Client: What surface of the target does this nanobody cover?

Consultant: It covers a strand and nearby helices and loops, mixing hydrophobic and charged side chains, on the polymerase beta nucleotidyltransferase domain-containing protein from [Limnothrix rosea] IAM M-220. The structures and the direction of every binding change are computed, not confirmed by measurement.

Client: The target sequence is: MSLDSTQLYERLATSKDLISDFCRNWQITQLAIFGSVLRNDFRSDSDVDFLIVLSDNTHLSFSEFLDLEEQLSNLVKRDVDIIFVNDLERSENWIRRKHILETATVIYES

The starting nanobody, numbered sequentially rather than by an antibody scheme, is: QVQLVESGGGLVQVGGSLRLSCVVSGSDVYINNIGWYRQAPGKRREMVADIIGKKNIDYAGSVKGRFTISRDNAKKTSYLQMNNVKPEDTGVYYCRLLHGGDYWGQGTQVTVSS

Structure prediction before any mutation:
Amino acid sequence: MSLDSTQLYERLATSKDLISDFCRNWQITQLAIFGSVLRNDFRSDSDVDFLIVLSDNTHLSFSEFLDLEEQLSNLVKRDVDIIFVNDLERSENWIRRKHILETATVIYES
Amino acid sequence: QVQLVESGGGLVQVGGSLRLSCVVSGSDVYINNIGWYRQAPGKRREMVADIIGKKNIDYAGSVKGRFTISRDNAKKTSYLQMNNVKPEDTGVYYCRLLHGGDYWGQGTQVTVSS
């Protein structure tokens, strides 16, 4: 499957510059997408699945996590599902972990 | 510090149902990545179910269709609904939180009687 950059950002309803600004404001060092947004079964009511790497020693409070989630949702005009890579890497479900990491597309890297 | 306490275990008849709870306490914690594990005597601890993020839920093949994991972030609580239980489901059930670290509860015993 080959989804070009223009098609991807049309699905995300945002721009590379807005994504970059968001990531810098939140000290995100890598942002990737996975799941249906990258596939042909992506629908008008689909959410967008994100993988996030935060800078070292960055911790989010519960309220900050909710703010990040809301801001990212507003950015892409859809519900979002956020997985932090550090937590995914500790999951014992290696089949799910491998699938997510191998199918993800990096859209921001600092 | 972060603390996890399981409850709801006990004796249940084959084919019956039981609901386990895991209450997470600690300042500034959220339960976005939570799971349930179990250990029978003399066996390794095995994953039963987990949630990673909002919607990435997985189950062990042996419990799929019978058990349901859920959580309530406002109450900092995860639930494991166990339906149509089998003797193989007997064991100590633990919750596990991934939140910058790896945290485990003390466990709650489930015993399925025939």
């Amino acid at each position: 499957m080959s989804l070009d950059s223009t098609q991807l950002y049309e699905r995300l309803a945002t721009s590379k510059d807005l994504i970059s600004d968001f990531c810098r404001n939140w000290q995100i060092t890598q942002l990737a997408i996975f799941g249906s947004v990258l596939r042909n079964d992506f629908r008008s009511d689909s959410d967008v699945d994100f993988l996030i790497v935060l800078s070292d020693n960055t911790h989010l409070s519960f309220s900050e996590f909710l703010d990040l989630e809301e801001q990212l949702s507003n950015l892409v005009k859809r519900d979002v599902d956020i997985i932090f890579v550090n937590d995914l890497e500790r999951s014992e479900n290696w089949i799910r972990r491998k699938h997510i990491l191998e199918t993800a597309t990096v859209i921001y890297e600092s | 510090q972060v603390q996890l306490v399981e409850s709801g275990g006990g004796l249940v008849q084959v084919g019956g149902s039981l609901r386990l709870s895991c209450v997470v306490s600690g300042s500034d914690v959220y339960i976005n990545n939570i799971g349930w594990y179990r250990q029978a005597p003399g066996k390794r601890r095995e994953m039963v179910a987990d949630i990673i993020g909002k919607k990435n839920i997985d189950y062990a093949g042996s419990v799929k269709g019978r058990f349901t994991i859920s959580r309530d972030n406002a109450k900092k609580t995860s639930y494991l609904q166990m339906n149509n239980v089998k003797p193989e489901d007997t064991g100590v059930y633990y919750c596990r939180l991934l939140h910058g670290g790896d945290y485990w509860g003390q466990g709650t015993q489930v015993t399925v009687s025939s």

What does N32->S do in the binder's CDR1, where the asparagine rests against target F65?

Consultant: Predicted binding is essentially unchanged, so the starting design remains the template, the best design so far. Serine finds no steady partner, suggesting that the asparagine's contact adds little.

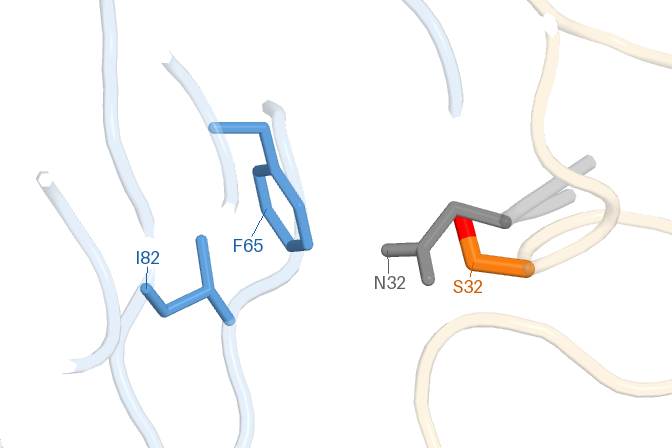
N32->S is shown near target F65 and I82, with the old side chain gray, the new one orange and target residues blue. Each close-up shows one of several predicted models, with close polar atoms joined by dashes; the description keeps to bonds found in a majority of the models.

Client: And I52->K/L98->P? In CDR2, I52 lies against target I83 and R96; in CDR3, L98 meets target D87 and R90.

Consultant: Predicted affinity decreases sharply, and no reliable binding arrangement emerges. Lysine may put a charge in a hydrophobic spot, or proline may distort CDR3, but their effects cannot be separated.

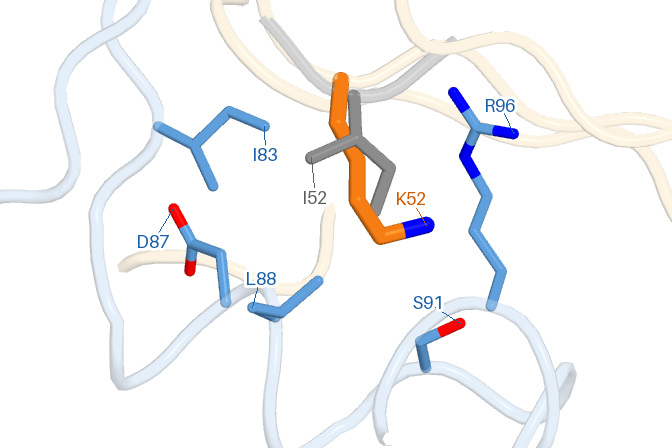
I52->K is shown with target I83, L88 and R96.

Client: What about N32->S/N33->A/K54->R? Binder N32 touches target F65, and N33 hydrogen-bonds to target D87. In CDR2, K54 forms a salt bridge with target E69 and hydrogen bonds with V80 and D81.

Consultant: Predicted affinity is much higher, and this mutant becomes the template. S32 now touches target F84 and hydrogen-bonds to D87, against which A33 also rests. R54 keeps the E69 and D81 links. Since N32->S alone is neutral, the gain probably needs at least one of the other substitutions.

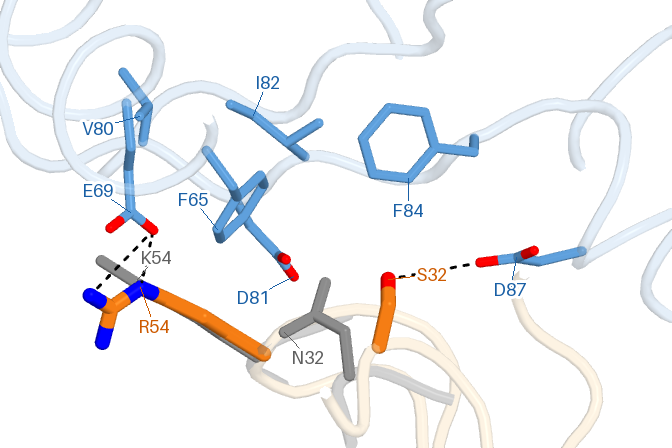
K54->R and N32->S are shown with target E69, D81, F84 and D87.

Client: H99 in CDR3 contacts target F84 and hydrogen-bonds to D87. How does H99->Y fare?

Consultant: The modelled interaction gets weaker. Tyrosine still touches both, but hydrogen-bonds to the backbone of target L60 instead. The D87 bond may be the more useful one.

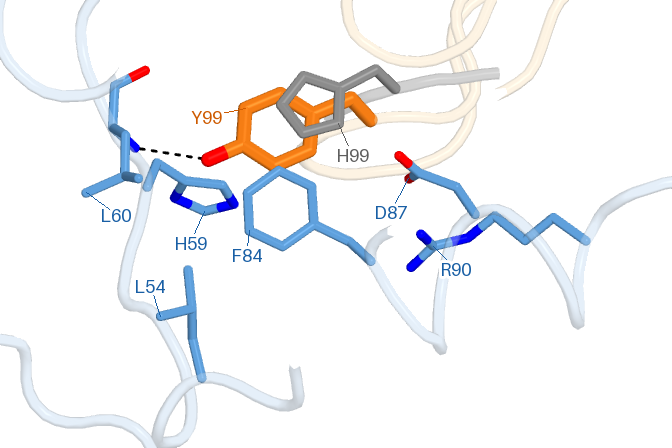
H99->Y is shown with target L60, F84 and D87.

Client: What of D28->S/G53->R? Binder D28 leans on target S61, while G53 grazes the target strand at D81 to I83.

Consultant: Predicted binding is greatly reduced, and the binder cannot be placed with confidence. Arginine may not fit so close to the strand, though the other substitution could contribute.

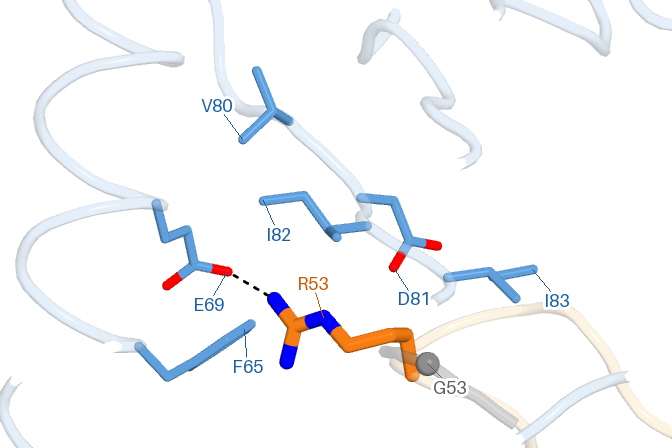
G53->R is shown beside target D81, I82 and I83.

Client: In the template, N56 of CDR2 sits against target I83. What happens with N56->L?

Consultant: Predicted affinity increases, and leucine joins the template. It touches the same I83, while binder I52 loses contact with target R96. A nonpolar side chain probably suits that isoleucine better than an amide does.

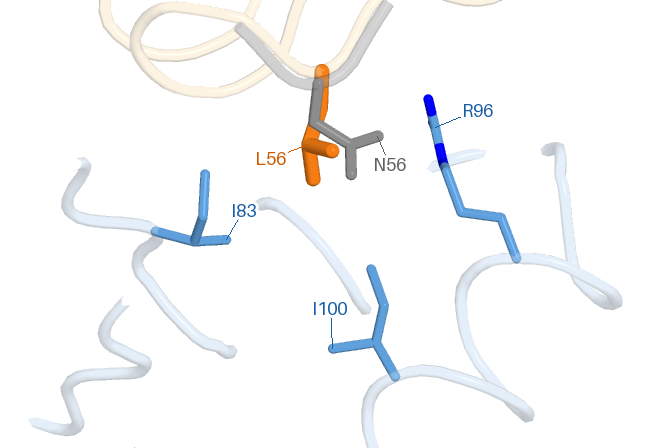
N56->L is shown with target I83, R96 and I100.

Client: And D50->H? This CDR2 aspartate hydrogen-bonds to target S91 and forms a salt bridge with target R96.

Consultant: Predicted affinity is lower. Histidine keeps the S91 bond but not the salt bridge, and binder K55 and R96 lose hydrogen bonds to target D81 and R90. The site may prefer an acidic group.

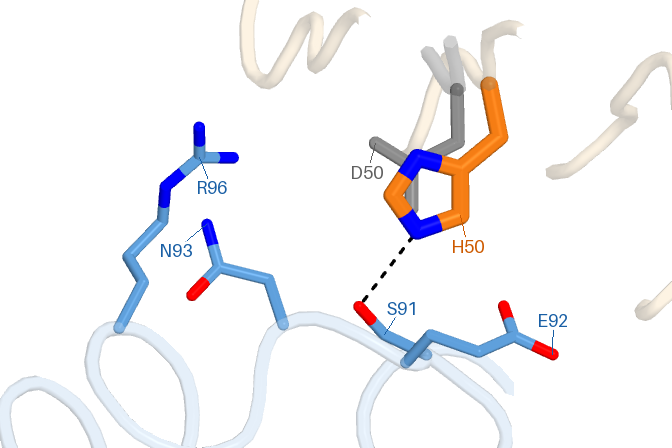
D50->H is shown with target S91 and R96.

Client: How about D50->E/D102->T? Binder D50 has those same partners, and D102 in CDR3 only brushes target R90.

Consultant: Predicted binding is improved, and both substitutions enter the template. E50 contacts target S91, hydrogen-bonding to it and to the backbone of E92. Its extra reach plausibly outweighs the lost salt bridges, from position 50 to target R96 and from binder R96 to target E92. T102 stays marginal, though neither substitution is tested alone.

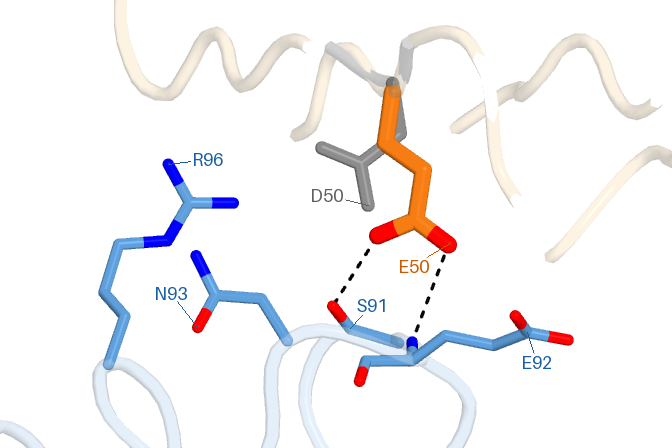
D50->E is shown with target S91, E92 and R96.

Client: The binder's own R96, in CDR3, hydrogen-bonds to the backbone of target R90. What does R96->Q do?

Consultant: The modelled interaction gets much weaker. Glutamine loses that bond and merely skims target E92, while binder M47 and E50 lose their E92 contacts. Arginine may help seat this whole target loop.

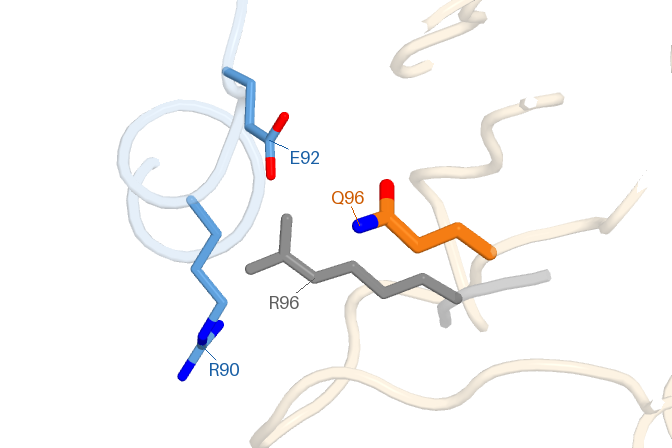
Binder R96->Q is shown with target R90 and E92.

Client: And D28->T/G53->R/I57->Y? All three touch the target lightly: D28 at L60 and S61, G53 at the strand, and I57 at R96.

Consultant: Predicted affinity decreases steeply, with no trustworthy model of the complex. Both mutants carrying G53->R behave this way, which suggests crowding at the strand without isolating it.

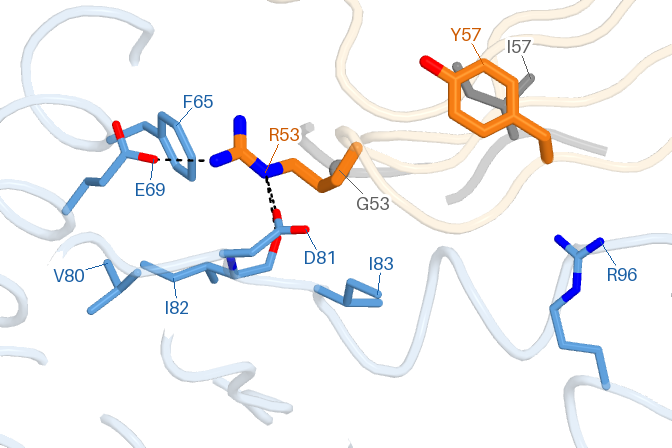
G53->R and I57->Y are shown with target D81, I83 and R96.

Client: Y30 in CDR1 lies against target S61, F62 and F65. What about Y30->L?

Consultant: Predicted affinity stays about the same, and the template keeps tyrosine. Leucine contacts target F62, F65 and F84, so this patch seems to accept either aliphatic or aromatic bulk.

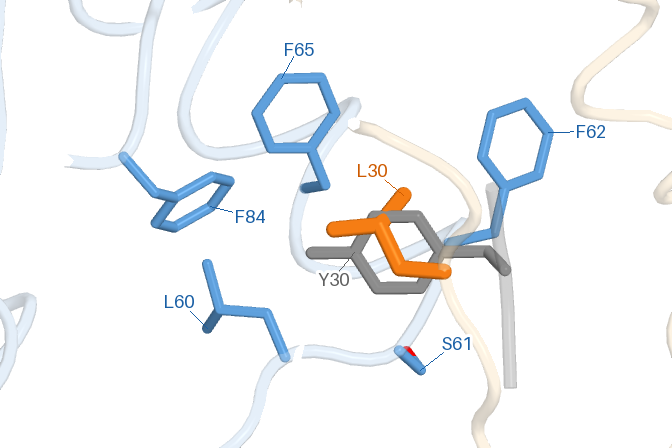
Y30->L is shown with target F62, F65 and F84.

Client: What comes of E50->Y/L56->Q/G101->Y? Binder E50 bonds to target S91 and E92, L56 touches I83, and G101 grazes R90.

Consultant: Predicted binding is strongly reduced. Y50 shifts to target N93, Q56 to target R96 and I100, and Y101 has no stable partner. Giving up both the glutamate's bonds and the leucine's packing probably costs more than the new contacts return.

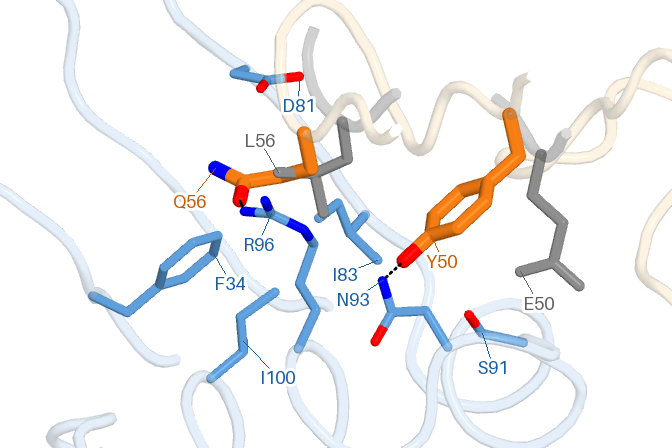
L56->Q and E50->Y are shown with target I83, N93, R96 and I100.

Client: And G53->E/G100->D? Binder G53 skirts the strand, and G100 in CDR3 lightly touches target D87 and R90.

Consultant: Predicted affinity decreases. E53 contacts target I83 but brings its negative charge near D87, and binder R54 loses its backbone bond to target D81. D100 hardly engages R90. Charge repulsion is a plausible cause, though either substitution could be responsible.

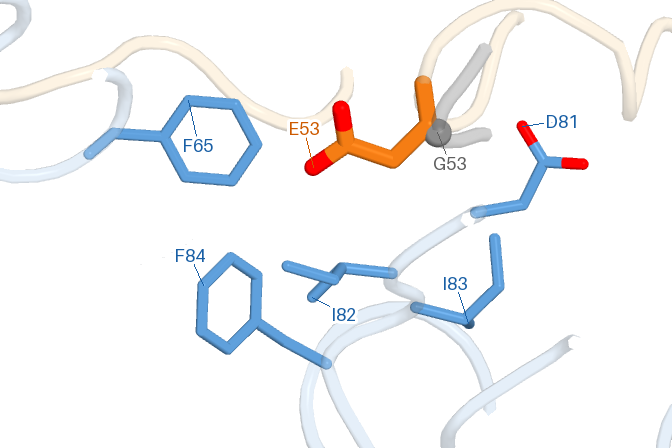
G53->E is shown with target D81, I83 and F84.

Client: What does E50->S do on its own, given the glutamate's bonds to target S91 and E92?

Consultant: Predicted affinity is far lower. Serine makes no lasting target contact, and binder K55 loses its backbone bond to target D81. Serine is probably too short to reach the loop, and it lacks the acidic group.

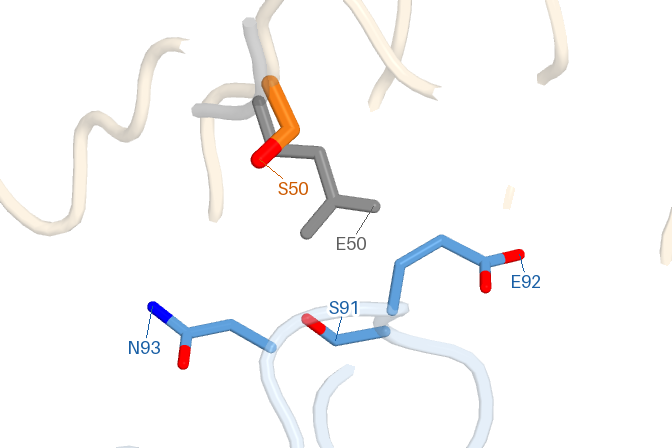
E50->S is shown with target S91, E92 and N93.

Client: How about L56->R/D58->H? Binder L56 rests on target I83, and D58 hydrogen-bonds to target N93.

Consultant: The modelled interaction gets far weaker. R56 reaches target F34 and forms salt bridges with D49 and D81, while H58 only brushes target R96. The new charge pairs apparently cannot replace the I83 and N93 contacts.

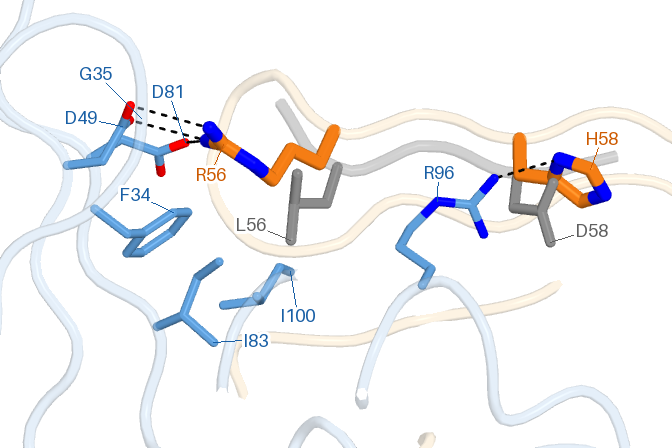
L56->R and D58->H are shown with target F34, D49, D81 and R96.

Client: And E50->G/K55->R? Binder E50 holds target S91 and E92, while K55 pairs with target D47 and bonds through its backbone to D81.

Consultant: Predicted binding is sharply reduced, leaving no dependable structure to interpret. Given the serine result, losing glutamate may be enough to explain it; the effect of K55->R is unknown.

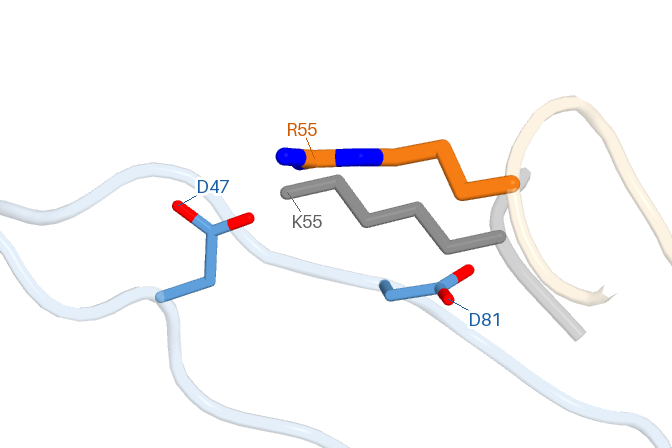
K55->R is shown laid onto the template's pose, near target D47 and D81.

Client: Which design is best overall?

Consultant: The one carrying N32->S/N33->A/D50->E/K54->R/N56->L/D102->T, with a confidently modelled interface and much higher predicted affinity than the start. Its sequence is: QVQLVESGGGLVQVGGSLRLSCVVSGSDVYISAIGWYRQAPGKRREMVAEIIGRKLIDYAGSVKGRFTISRDNAKKTSYLQMNNVKPEDTGVYYCRLLHGGTYWGQGTQVTVSS

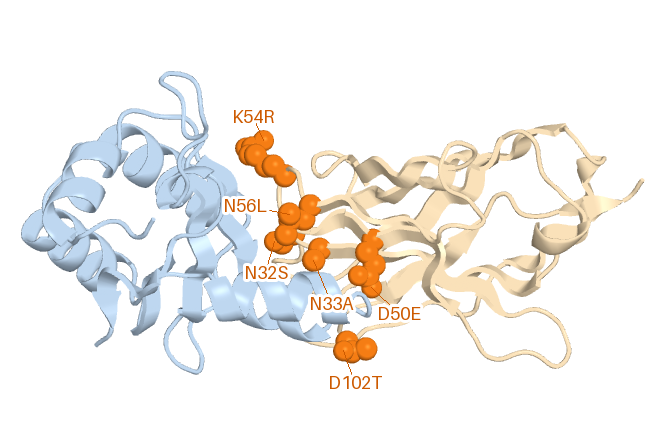
The final complex is shown with the target pale blue, the binder pale orange and side chains that differ from the start as orange spheres.

Client: So what does this target want from a binder?

Consultant: The predictions favor hydrophobic side chains at binder positions 52 and 56 against target I83, and tyrosine or leucine at 30 against target F62 and F65. Binder R54 and K55 supply positive charges for target E69 and D47, while small residues at 32 and 33 join H99 around target D87. The target stretch from R90 to N93 is best served by binder E50 and R96, accompanied by D58 and L98.

They also favor keeping glycine at 53 and avoiding lysine at 52 or proline at 98, though that evidence comes from combined substitutions. Avoid removing the acid at 50, replacing binder R96 with glutamine, putting tyrosine at 99, or trading the packing at 56 for polar contacts.